# Editing a nanobody against the flagellar protein FliT

The target is FliT from Enterobacterales: MDNDVMALIDELLISNAKLRQQANAGEWDVFLDESVAYTMGMRTLCDIDLSQLAQHNKTSVSARLATLLENDALLTRAIQGRLSTISTELSAMRKTSSVAKSYTAV

The binder starts as this nanobody: EVQLVESGGGLVQAGGSLRLFCAASGFTFSNYKMAWLRQAPGKRREWVAAINTMGKTYYADSVRDRFTISRDNAKNTVSLQMNSLKPEDTAIYFCAATPPKFGFRIGFAESYQHWGQGTQVTVSS

The two are predicted to dock like this:
Amino acid sequence: MDNDVMALIDELLISNAKLRQQANAGEWDVFLDESVAYTMGMRTLCDIDLSQLAQHNKTSVSARLATLLENDALLTRAIQGRLSTISTELSAMRKTSSVAKSYTAV
Amino acid sequence: EVQLVESGGGLVQAGGSLRLFCAASGFTFSNYKMAWLRQAPGKRREWVAAINTMGKTYYADSVRDRFTISRDNAKNTVSLQMNSLKPEDTAIYFCAATPPKFGFRIGFAESYQHWGQGTQVTVSS
């Protein structure tokens, strides 16, 4: 139980770092696949009853969770920045498509 | 073809030490989580230790502070240093591997995709 919790958090930290790197590099195909896995792993973590941890492991798990929360905030900022970029690109694409349709509809 | 080949098993007196090795081939070793499991006569296979792709280690309570798992990505090997051996450590020791994935239960044999044939460790009293 305690080892499974610590291992899950460690894997989520690895996945979070991958997601942030992929977002920064614009590697969206791999980002989307990894984000599904990350979200499922975060949901699994949220469902775990951490009150059953052995007392001597509670500090180590708490430190891991604190780091994960900080890194999740960094990932959220990276995602928000990417969504803003995508919204701008879609607006530009719609303007380009609308111009192309007006031009060809004549 | 994926292969895991254990070595280093044998007979040792209680209180002694052994080092097990597992040579891996047929997959990108650095991308896989590695573990040691053991099976004593008449018992279910039991998880012993694991090491993730970043080198973080995890141990069953029964072997904590006595056993050390390590990996060498350059040589595609994982090893298990076993100190202060007890008769209760007598078992066939298996090397196991799986790629990283969520929902993974580190102590469950079903979590591992690849297995070696095992090496016998016998600890005399």

The site is mostly helical, spanning target residues from Asn3 to Ser15 along with Ala37, Tyr38, Thr44, Arg64 and the loop residue Ile48. The binder meets it mainly through its binding loops, CDR1 to CDR3, and numbering is sequential along each chain. All structures and binding outcomes here are computed, not measured.

Step 1. Problem: Suppose CDR1 takes K33R. Would that upgrade predicted binding? Solution: No, it is more of a wash. Binder Lys33 rests against target Glu11, and arginine makes this a salt bridge without a clear benefit. The starting design stays.

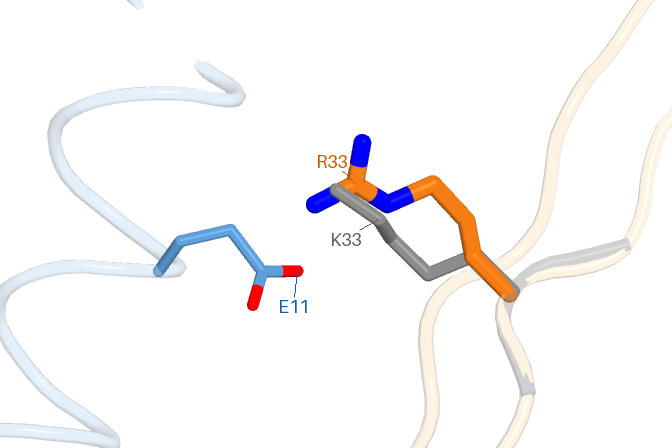
K33R beside target Glu11, with the old side chain gray, the new one orange and the target blue. Throughout, dashed lines are the polar contacts of just the one model drawn; some don't hold up in repeat predictions, and the text doesn't count them.

Step 2. Problem: Is the target predicted to be bound less tightly after K101L in CDR3? Solution: No, far more tightly. Binder Lys101 has no steady partner, whereas leucine nestles against target Glu11, Leu12 and Ala37, with a backbone hydrogen bond to Glu11. Binder Phe102 gives up contacts, while Phe104 gains target Asp4, Leu8 and Thr44. A nonpolar side chain probably suits this largely greasy patch better. K101L is carried forward.

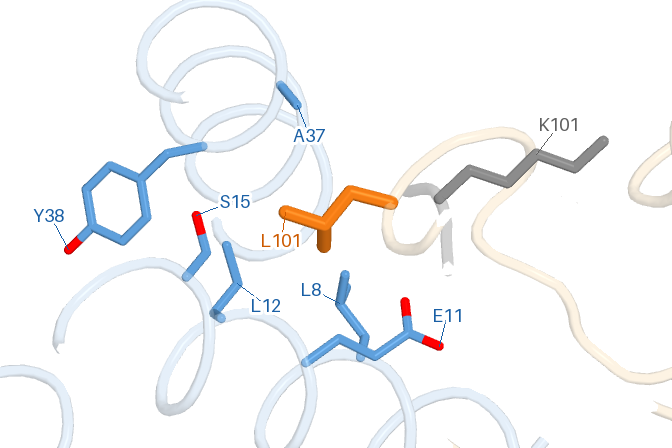
K101L among target Leu8, Glu11, Leu12 and Ala37.

Step 3. Problem: Could N52F in CDR2 with I106F in CDR3 cost the binder some modelled grip? Solution: Yes, the grip loosens. Binder residue 52 goes from grazing target Asp10 and Ile14 to pressing on Ala7 and Glu11, while binder residue 106 loses its backbone hydrogen bond to target Asp4. That loss may matter, but neither edit can be blamed alone. Both are dropped.

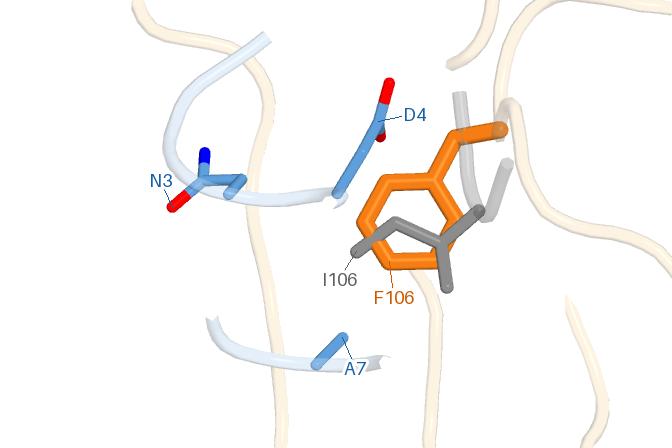
I106F beside target Asn3, Asp4 and Ala7.

Step 4. Problem: Is complex formation favoured or disfavoured by M54D in CDR2? Solution: Strongly disfavoured, in the prediction. Both side chains touch target Ile14, but aspartate puts a charge against that hydrophobic residue, probably at a cost in shedding water. Methionine stays.

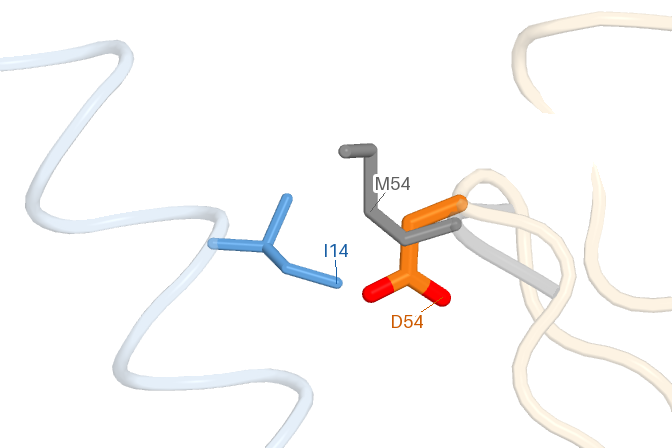
M54D beside target Ile14.

Step 5. Problem: Does pairing Y58K and Y59N in CDR2 improve predicted binding? Solution: No, it is a large regression. Binder Tyr58 lies on target Met6 and Ala7 and hydrogen-bonds to Asp10, while binder Tyr59 has a backbone hydrogen bond to target Asn3. The variant cannot be placed reliably, so its contacts are unknown. Neither edit is kept.

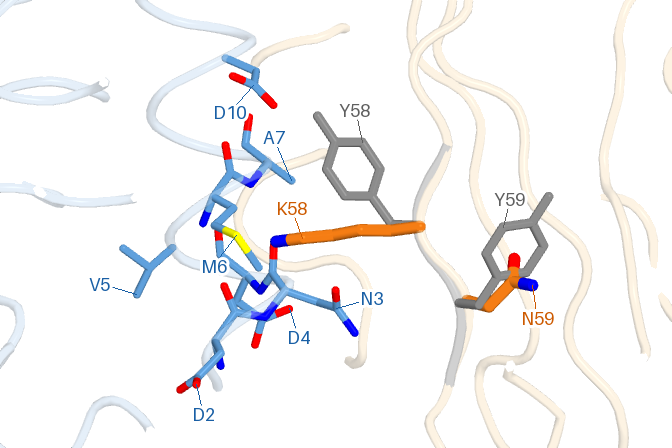
Y58K and Y59N laid onto the earlier design's pose, near target Asn3, Met6, Ala7 and Asp10.

Step 6. Problem: Suppose someone swaps in Y58F. Is that a predicted upgrade? Solution: No, a downgrade. Lacking the hydroxyl, the ring loses its bond to target Asp10 and leaves Met6 and Ala7 for Asn3. Binder Tyr59 also loses its backbone bond, suggesting that the hydroxyl helps position this stretch. Tyrosine stays.

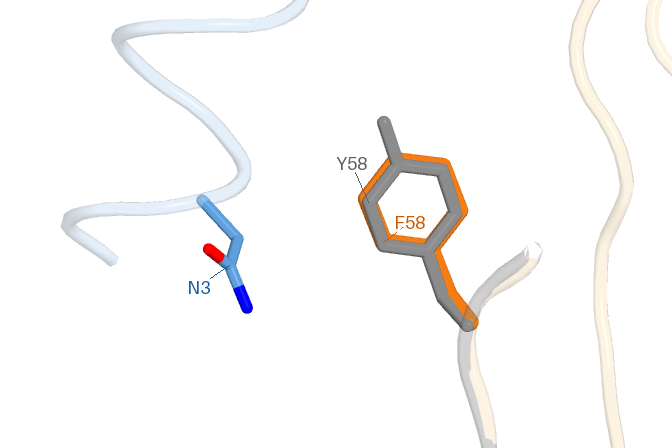
Y58F near target Asn3, with the old binder laid onto the new pose.

Step 7. Problem: Will the modelled target be held less tightly after G107Y in CDR3? Solution: Yes, much less tightly. Binder Gly107 has a backbone hydrogen bond to target Asp4, whereas tyrosine merely leans on that residue. The ring may be too bulky for the backbone to approach closely, and the edit is discarded.

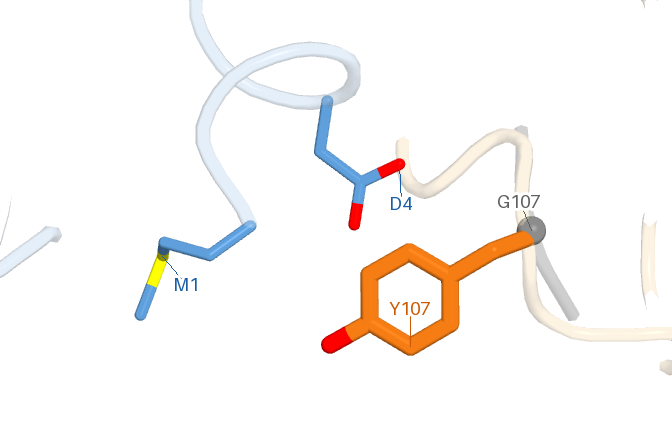
G107Y near target Met1 and Asp4.

Step 8. Problem: Could Y58W cost the binder some grip? Solution: Yes, the predicted grip loosens sharply. Tryptophan touches target Asn3 and Ala7 but lacks tyrosine's bond to Asp10, and binder Tyr59 and Ile106 lose contacts too. A larger ring seems no substitute for the hydroxyl, so tyrosine remains.

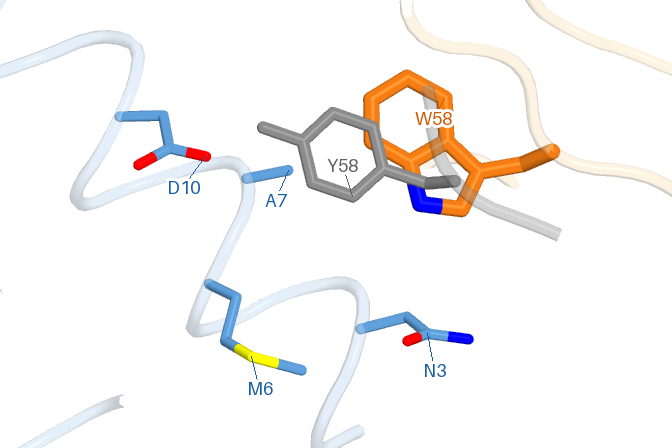
Y58W among target Asn3, Met6, Ala7 and Asp10.

Step 9. Problem: Does K33H favour or disfavour the computed complex? Solution: It disfavours it heavily. In the best design so far, binder Lys33 forms a salt bridge with target Glu11. Histidine, shorter and mostly neutral, hardly reaches that glutamate, and binder Leu101 loses its backbone bond there. A new hydrogen bond from binder Asn52 apparently cannot compensate. Lysine stays.

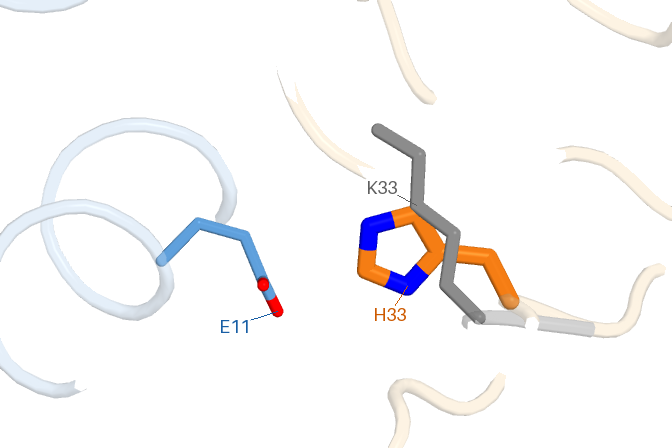
K33H beside target Glu11.

Step 10. Problem: Does K33R together with F104Y in CDR3 improve predicted binding? Solution: Yes, it is an improvement. Arginine keeps the salt bridge to target Glu11, and tyrosine covers target Asp4, Leu8, Thr44 and Ile48 just as phenylalanine does. These contacts do not explain the gain. K33R alone is neutral in step 1, but on a different background, so credit stays with the pair. Both are carried forward.

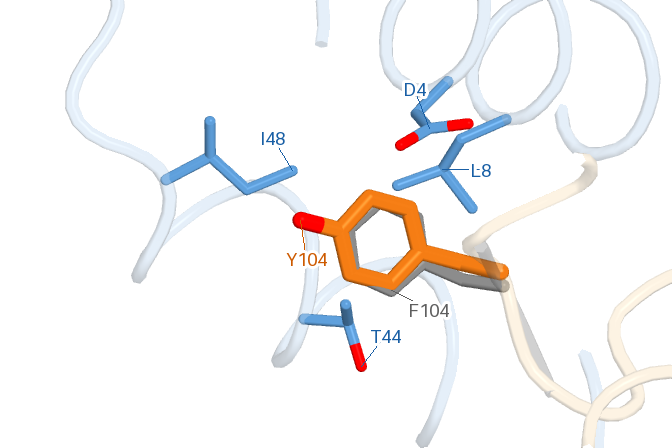
F104Y among target Asp4, Leu8, Thr44 and Ile48.

Step 11. Problem: Suppose CDR2 takes N52M. Would predicted binding be upgraded? Solution: No, steeply downgraded. Binder Asn52 only brushes target Asp10, Glu11 and Ile14. Methionine presses on Glu11, while binder Tyr58 and Tyr59 lose their hydrogen bonds, perhaps because the added bulk displaces them. Asparagine stays.

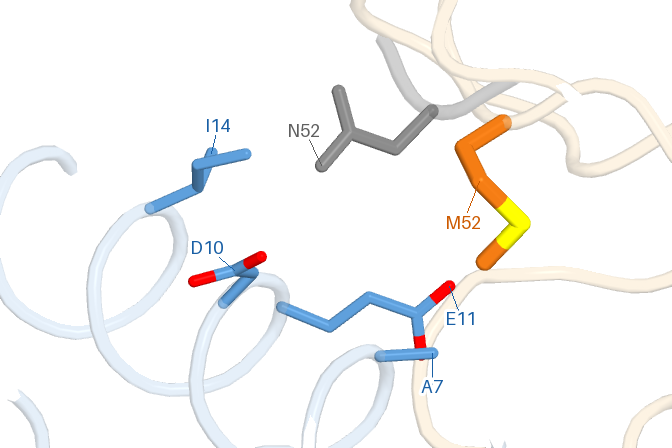
N52M near target Ala7, Asp10, Glu11 and Ile14.

Step 12. Problem: Is the target expected to be bound less tightly after L101W? Solution: Yes, far less tightly. Of leucine's target partners, Glu11, Leu12 and Ala37, tryptophan retains only Ala37, and binder Tyr104 moves off target Thr44 and Ile48. The patch appears too cramped for a double ring. Leucine stays.

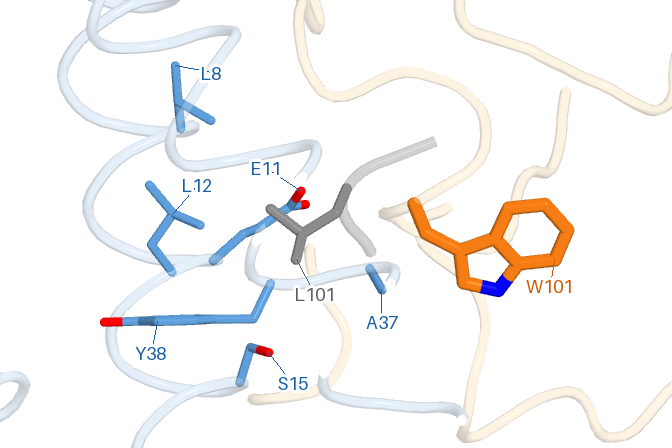
L101W among target Glu11, Leu12, Ala37 and Tyr38.

Step 13. Problem: Could G107S cost the binder some modelled grip? Solution: No, the grip tightens. In the best design so far, binder Gly107 only skims target Asp4. Serine hydrogen-bonds to it through both backbone and side chain, so a small donor seems to fit where tyrosine does not. G107S is carried forward.

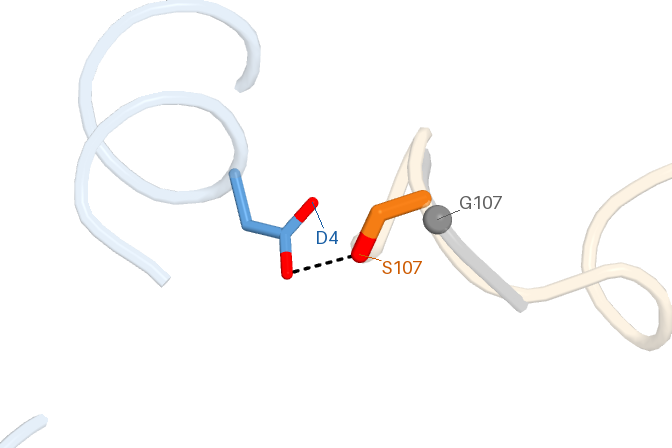
G107S beside target Asp4.

Step 14. Problem: Is complex formation favoured or disfavoured by S111A in CDR3? Solution: It is predicted to be strongly disfavoured. Neither residue steadily touches the target, so direct contacts offer no explanation. The binder's pose shifts, hinting that the hydroxyl supports the loop's shape. Serine stays.

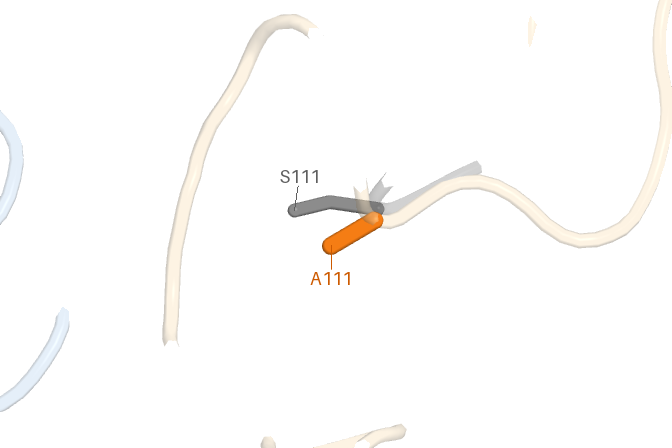
S111A, with no target residue close enough to be drawn.

Step 15. Problem: Does K56T in CDR2 improve predicted binding? Solution: No, it is neither better nor worse. Binder Lys56 sits near target Arg64, another positive charge. Threonine removes that pairing and grazes target Asp10, suggesting the repulsion costs little. The edit is not kept.

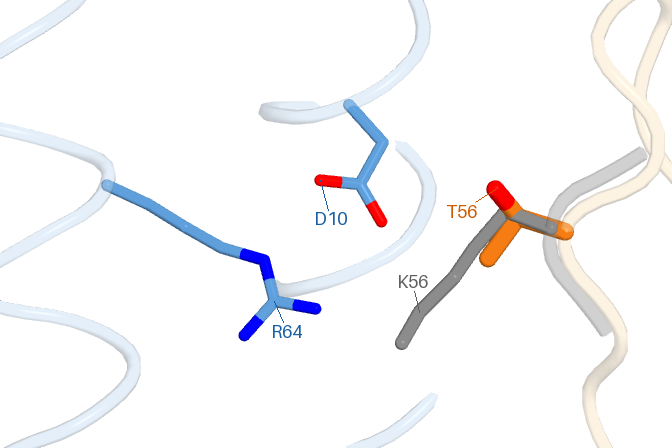
K56T near target Asp10 and Arg64.

Step 16. Problem: Suppose someone swaps in K56H. Is that a predicted upgrade? Solution: No, it is about even. Histidine trades the like-charge pairing with target Arg64 for contact with Asp10, to no clear effect. Lysine stays.

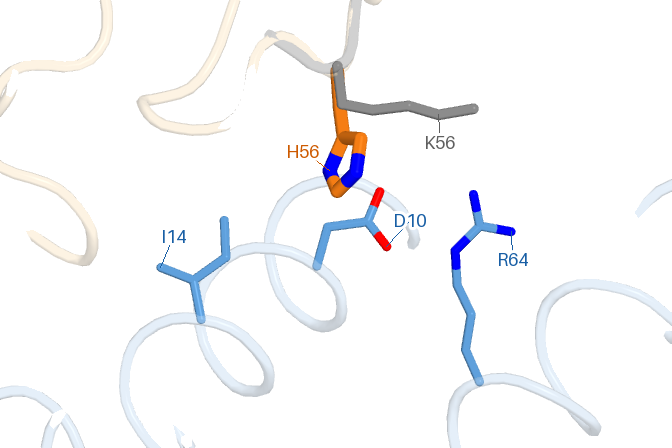
K56H near target Asp10, Ile14 and Arg64.

The best design overall carries K33R, K101L, F104Y and G107S, and is predicted to bind far better than the start: EVQLVESGGGLVQAGGSLRLFCAASGFTFSNYRMAWLRQAPGKRREWVAAINTMGKTYYADSVRDRFTISRDNAKNTVSLQMNSLKPEDTAIYFCAATPPLFGYRISFAESYQHWGQGTQVTVSS

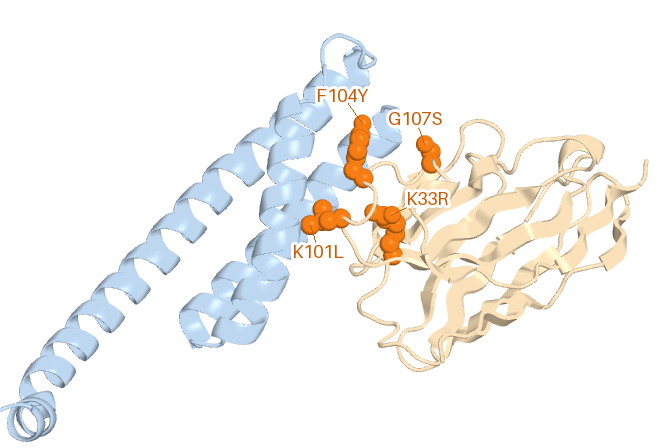
The final complex, with the target pale blue, the binder pale orange and side chains that differ from the start as orange spheres.

What does FliT want from a binder? The predictions favour a partner for each of three target acids: a long positive side chain at binder position 33 for Glu11, the hydroxyl of binder Tyr58 for Asp10, and binder Ser107, alongside the backbone bond at Ile106, for Asp4. They also favour fitted packing, with binder Leu101 on target Leu12 and Ala37, binder Met54 on target Ile14, and an aromatic ring at binder position 104 over target Leu8, Thr44 and Ile48.

Within the binder, position 56 tolerates both replacements tried. The predictions argue against extra bulk at 52, large rings at 101 or 107, a negative charge at 54, histidine at 33, and losing the hydroxyl at 58 or 111.